The target is a bacterial J domain-containing protein, shown here as a stretch that may be only one domain of the whole. J domains are best known as partners of Hsp70 chaperones. The binder is a nanobody, a single antibody domain that grips with three loops, CDR1 to CDR3.

Target sequence: MGKENFIDYYEILQVSPGADREIIERAFRLLAKRYHPDNQHSGDASKFKILVEAYRALSDSEKRATYDNNTKGTDVHQNNIPFNAPQNRDPEAERRINQAILFIFYLARKRDAMKPGIGIVELEKLAALPEKELDFHIWYLKEKGWIQRLETGEFAITASGVDEVMEKNLILEKYHLLPSGNEFS

Starting binder: QVQLVESGGGLVQPGGSLRLSCAASGFDIILYNMGWYRQAPGKQRELVARFNEFAPAKYADSVKGRFTISGDNAKNTVYLQMNSLKPEDTAVYYCNAEDLLRQYYPNGENYWGQGTQVTVSS

Numbering runs sequentially along each chain. The structures and the effects described here are all computed; nothing has been tested at the bench.

The site is mostly helical, running from the target's E25 to its S59, with H36 and D38 on a neighbouring loop. It mixes greasy patches (F28, A32, F48, V52) with charged ones (R29, K33, K49, R56). In the starting model, the binder's F54 sits in the greasy part near F28 and F48, its E53 pairs with the target's R29, its K58 pairs with D38, and its CDR3 lies along K49, V52 and R56.

Each round tries one or two substitutions on the running best. Only a predicted improvement is carried forward; otherwise the next round starts from the same design.

### Round 1: A55D and L101P

Imagine a version of this binder that differs from the running best only by A55D in CDR2 and L101P in CDR3. How would its predicted affinity compare?

Much lower. A55 had rested against the target's H36 and D38, and L101 against K49 and V52. The model can't place either replacement dependably. Proline is smaller than leucine, so it may cover K49 and V52 less well, but the pair can't be untangled.

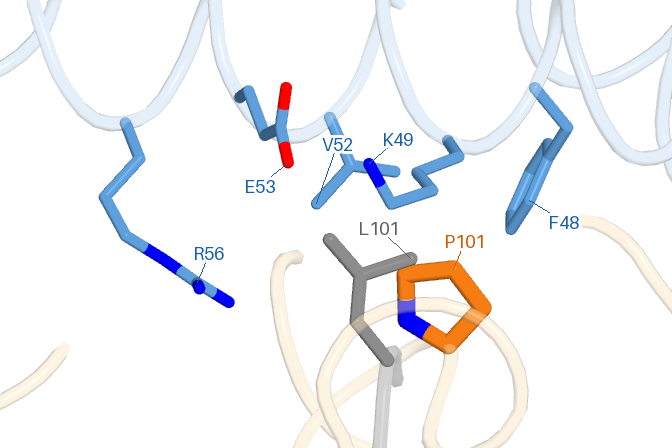
L101P, with the old side chain in gray, the new one in orange and target residues including K49 and V52 in blue. Only one of the repeated predictions is pictured each time, with dashes for its possible hydrogen bonds; the description keeps to bonds found in a majority of the models.

### Round 2: F54T and A55H

Does putting F54T and A55H side by side in CDR2 compromise predicted binding?

Yes, severely. F54 had touched the target's F28, A32, K33, H36 and F48, while A55 sat by H36 and D38. Neither new residue has a trustworthy position. Threonine is smaller and more polar than phenylalanine, which probably suits this greasy patch poorly. The share owed to A55H is unknown.

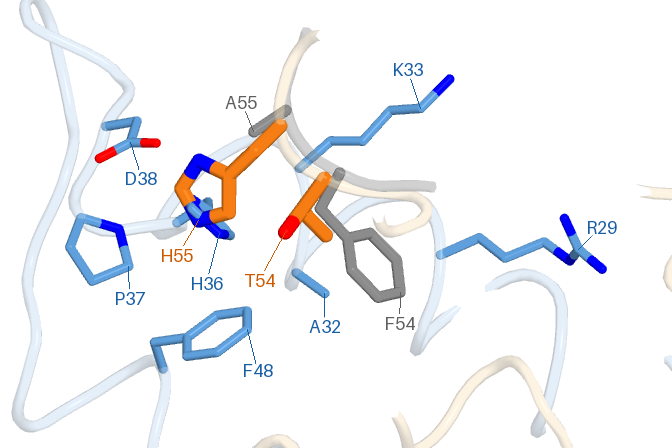
F54T and A55H beside target residues including A32, H36, D38 and F48.

### Round 3: F54Y and L100F

Suppose F54Y and L100F were introduced together. What would happen to predicted binding?

It would probably weaken, though less drastically than in the first two rounds. Y54 keeps A32, K33 and H36 and adds R29, but loses the target's F28 and F48. In CDR3, F100 makes firmer contact with F48 and V52 than L100 did, while the neighbouring L101 lets go of K49. Tyrosine's added polarity may fit the greasy pocket less well, though either substitution could be responsible.

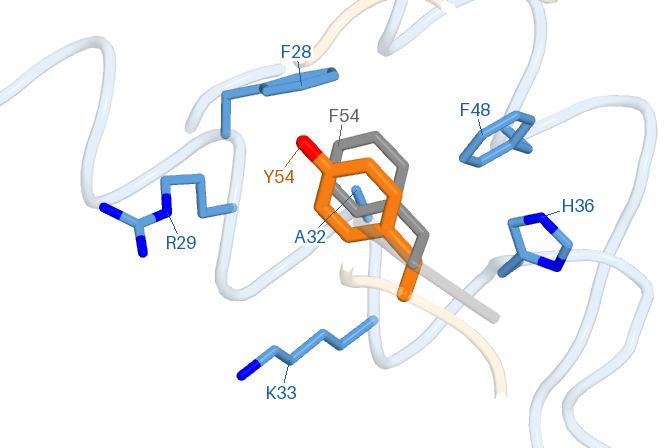
F54Y beside target residues including F28, A32, H36 and F48.

### Round 4: A55S and L101F

Picture the running best with only A55S and L101F changed. How would its affinity compare?

It is predicted to be far lower. The original A55 met H36 and D38, and L101 met K49 and V52; the new contacts can't be read with any confidence. Phenylalanine is bulkier than leucine and may not fit the space at 101, but serine changed at the same time.

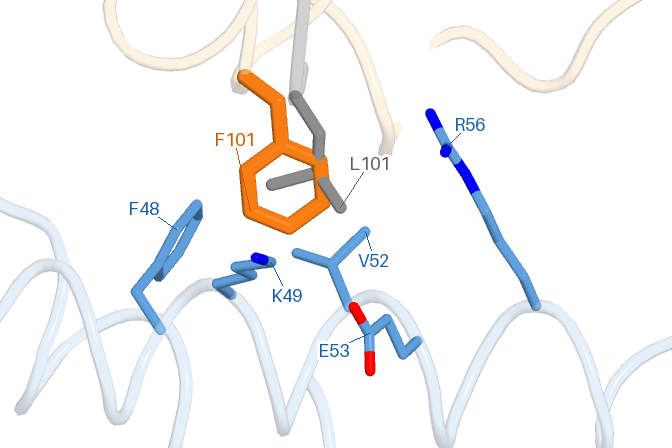
L101F beside target residues including K49, V52 and R56.

### Round 5: L101K

Does L101K, on its own, compromise predicted binding?

Yes, it does. L101 had lain against K49 and V52, whereas K101 has only a marginal contact with the target's R56. Other binder residues pick up contacts, with F54 reaching R29, Y104 reaching F48 and Y105 resting on K49, yet the balance is still unfavorable. A positive charge near K49 and R56 is a likely handicap.

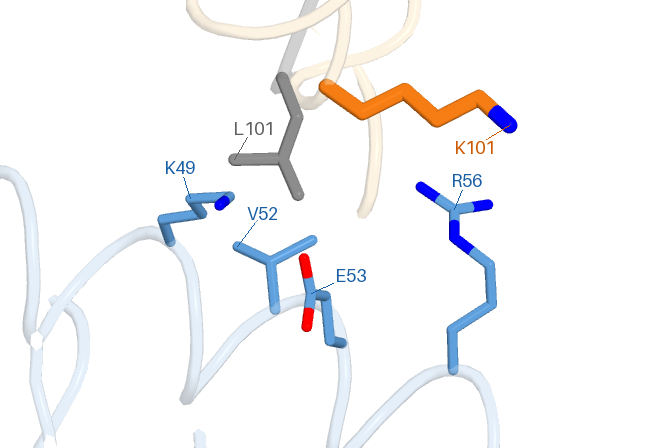
L101K beside the target's K49, V52, E53 and R56.

### Round 6: L101I and G108A

Suppose L101I and G108A were introduced, both in CDR3. What would happen to binding?

It would likely improve, by prediction, and the pair becomes the new running best. I101 keeps K49 and V52 and adds the target's F48, which L100 now meets too. Position 108 has no steady target contact before or after. The whole pose shifts, so the extra greasy contact may help, but neither substitution can claim the gain.

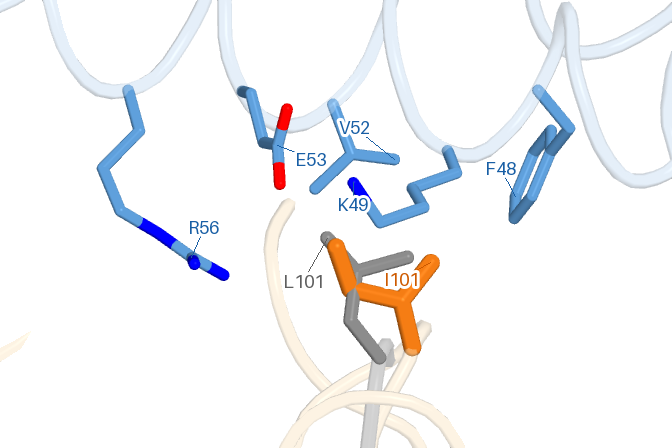
L101I beside target residues including F48, K49 and V52.

### Round 7: L31W and Y104R

How would predicted affinity compare if the running best changed only by L31W in CDR1 and Y104R in CDR3?

It would be far lower. L31 had sat against the target's Y55 and R56, and Y104 against K49. Neither replacement settles into a reliable position. Arginine would bring a positive charge towards the positive K49, a plausible problem, though the larger tryptophan may matter as much.

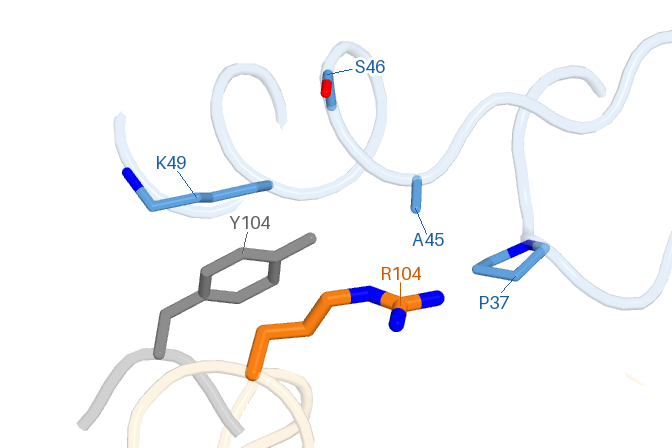
Y104R beside target residues including A45 and K49.

### Round 8: L100I and I101M

Does the CDR3 pair L100I and I101M compromise predicted binding?

Yes, plainly though not drastically. I100 holds on to F48 and V52, just as L100 did. M101 keeps K49 and V52 but gives up the target's F48. That lost greasy contact may be part of the cost, but the pose also moves, and the two changes came together.

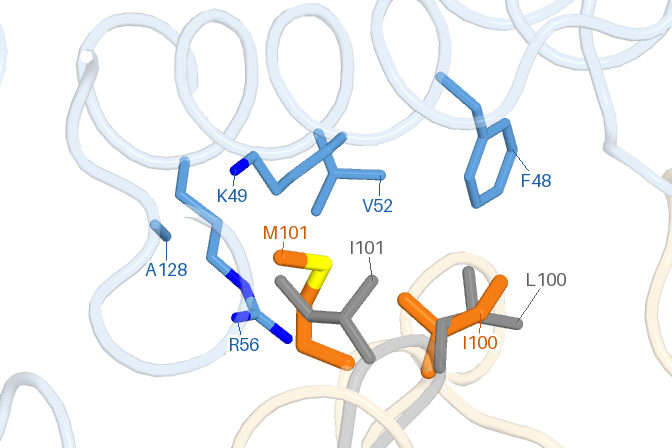
L100I and I101M beside target residues including F48, K49 and V52.

### Round 9: D99Y

Suppose D99Y were introduced alone. What would happen to its binding?

The prediction is a clear improvement, and D99Y joins the running best. D99 had formed a salt bridge with the target's R56. Y99 gives up that charge pairing and instead lies against both V52 and R56, with a shift in the pose. The larger aromatic side chain probably offers more contact than the small acid did.

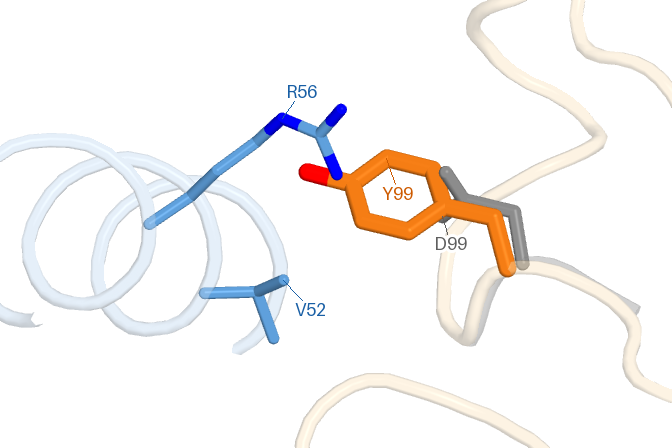
D99Y beside the target's V52 and R56.

### Round 10: L31V and L100F

Take the running best and change only L31V and L100F. How would its affinity compare?

Much lower, according to the prediction. L31 had touched Y55 and R56, and L100 had touched F48 and V52; the model is unsure where either new side chain goes. Valine is shorter than leucine and may reach Y55 and R56 less well, but L100F could equally be the trouble.

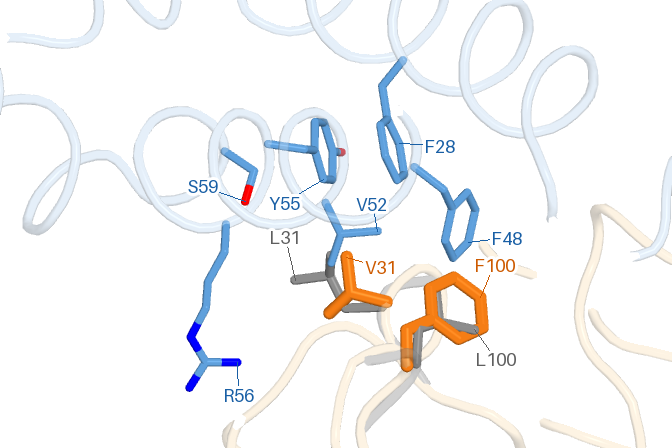
L31V and L100F beside target residues including F48, V52, Y55 and R56.

### Round 11: I30R and I101D

Does pairing I30R with I101D compromise predicted binding?

Yes, heavily. I30 had nestled among F28, R29 and Y55, and I101 among F48, K49, V52 and E53. Both replacements lack a dependable placement. Each would set a charge near a like one, arginine by the target's R29 and aspartate by its E53, which may well count against them.

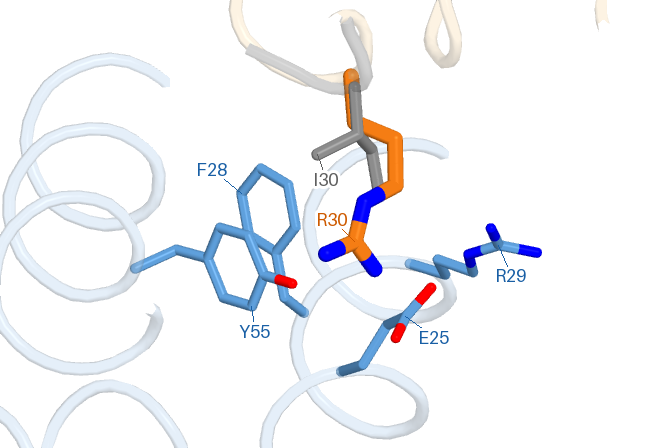
I30R beside the target's E25, F28, R29 and Y55.

### Round 12: I30L and N52T

Suppose I30L in CDR1 and N52T in CDR2 were introduced. What would happen to predicted binding?

It would likely improve, and both are carried forward. L30 keeps R29 and Y55 and trades the target's F28 for E25. Position 52 has only a faint contact with H36 before and after. Nearby, the binder's D28 gains a hydrogen bond to Y55. That new bond may contribute, but the pair hides which substitution matters.

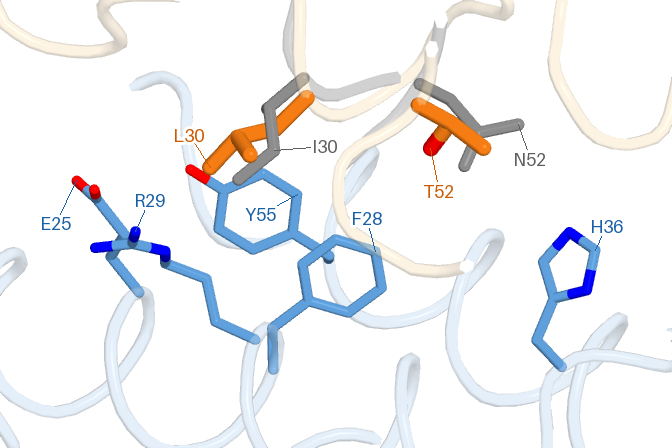
I30L and N52T beside target residues including E25, R29, H36 and Y55.

### Round 13: L30V and A55K

How would affinity compare if only L30V and A55K separated a new version from the running best?

Far lower, the model predicts. V30 loses E25 and R29, keeping Y55 and touching F28. K55 exchanges its contact with H36 for a salt bridge to the target's D38, and the pose shifts. Valine's smaller size may cost some contact. The new charge pair evidently doesn't make up the difference.

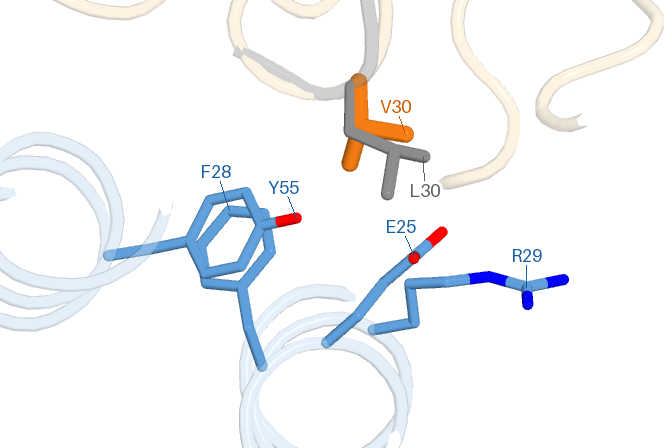
L30V beside the target's E25, F28, R29 and Y55.

### Round 14: L100V

Does L100V, by itself, compromise predicted binding?

Yes, and by a wide margin. V100 still meets the target's F48 and V52. Elsewhere D28 gains a salt bridge with R21, F54 reaches F48 and A55 reaches D38, while E53 loses some of its contact with R29. Valine is smaller than leucine and may fill the space less well, but these contacts don't explain so large a drop.

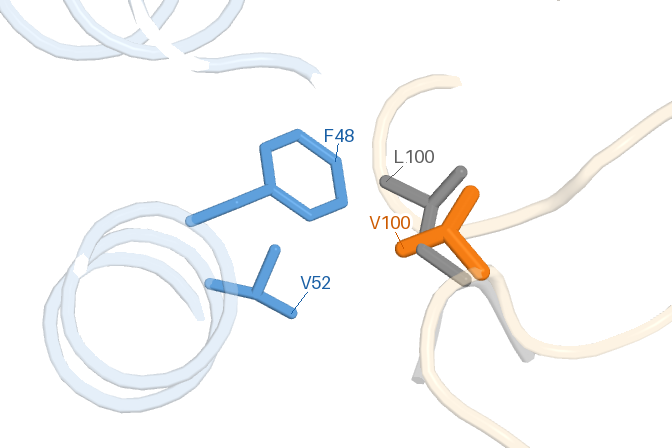
L100V beside the target's F48 and V52.

### Round 15: D28M and I101N

Suppose D28M and I101N were introduced. What would happen to its binding?

It would probably weaken a great deal, by prediction. M28 loses the hydrogen bond to Y55, though it still touches Y55 and adds S59. N101 gains hydrogen bonds to E53 and to the backbone of K49 but loses the target's F48. The pose shifts too. A polar side chain may be a poor trade in this greasy spot, though D28M muddies the reading.

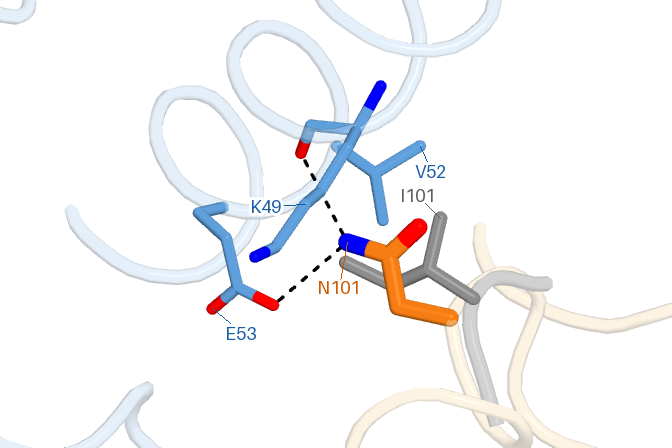
I101N beside the target's K49, V52 and E53.

### Round 16: L31W and E53Q

Consider the running best altered only by L31W and E53Q. How would its affinity compare?

It is predicted to be much lower. L31 had touched Y55 and R56, and E53 had held R29 through a salt bridge. The new arrangement is too uncertain to describe. Glutamine carries no charge, so it can't replace that salt bridge, which is a likely part of the loss.

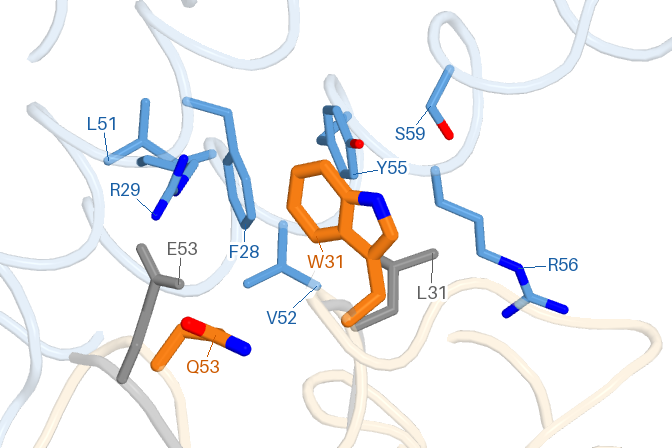
L31W and E53Q beside target residues including R29, Y55 and R56.

### Round 17: I101L

Does I101L, tried alone, compromise predicted binding?

No, it roughly matches the running best, so it isn't carried forward. L101 meets the same four target residues as I101 did: F48, K49, V52 and E53. F54 also gains contact with F48. Leucine and isoleucine are equally greasy and the same size, which probably explains the tie.

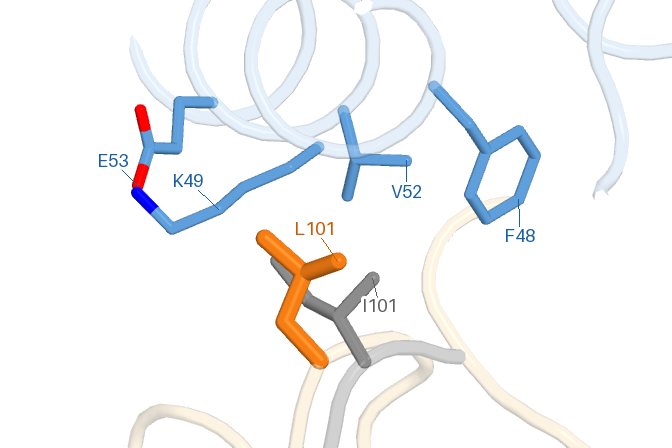
I101L beside the target's F48, K49, V52 and E53.

### Round 18: N52T's position again, with T52R and E53D

Suppose T52R and E53D were introduced together. What would happen to predicted binding?

It would probably weaken severely. T52 had only grazed H36, while E53 held the target's R29 by a salt bridge. Neither new side chain has a dependable position. Aspartate keeps the negative charge but is shorter, so it may not reach R29 as well; the bulky, charged R52 could also be to blame.

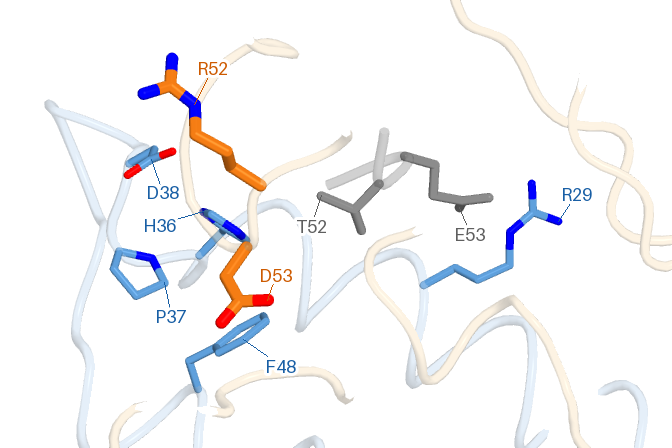
T52R and E53D beside target residues including R29, H36 and D38.

### What this target wants

The overall best is the design from round 12, carrying I30L, N52T, D99Y, L101I and G108A. It is predicted to bind far better than the start.

Final binder: QVQLVESGGGLVQPGGSLRLSCAASGFDILLYNMGWYRQAPGKQRELVARFTEFAPAKYADSVKGRFTISGDNAKNTVYLQMNSLKPEDTAVYYCNAEYLIRQYYPNAENYWGQGTQVTVSS

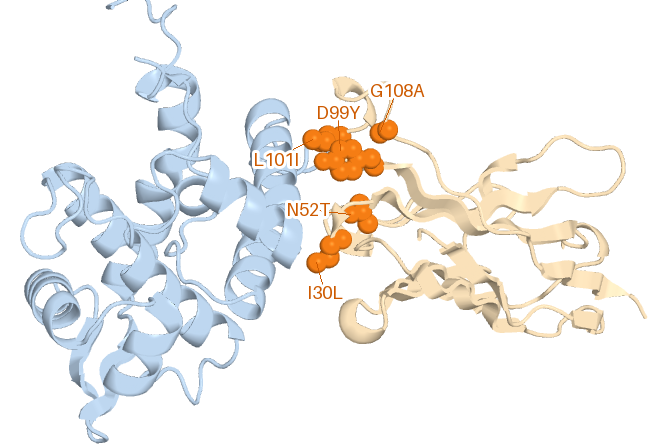
The whole complex, with the target in pale blue, the binder in pale orange and the side chains that differ from the start as orange spheres.

The predictions favor a greasy CDR3 tip against F48, K49 and V52. Position 101 wants leucine or isoleucine, which look interchangeable in the final setting; lysine alone hurts there, and proline, phenylalanine, methionine, aspartate and asparagine all sit in losing pairs. Position 100 wants leucine, since valine alone costs a lot. At 99, tyrosine over V52 and R56 beats aspartate, the clearest single gain.

Elsewhere the evidence comes from pairs and is softer. Phenylalanine at 54 looks best kept in its greasy patch, and glutamate at 53 kept opposite R29. Leucine at 30 and 31 suits the stretch around Y55, and alanine at 55 has outlasted every replacement. K58, paired with D38, was never varied, so its importance is untested.

What to avoid, on these predictions, is polar or charged side chains at 101, a shortened side chain at 100, and added positive charge near K49 and R56. A new hydrogen bond or salt bridge is no guarantee either: rounds 13 and 15 gained them and still lost ground.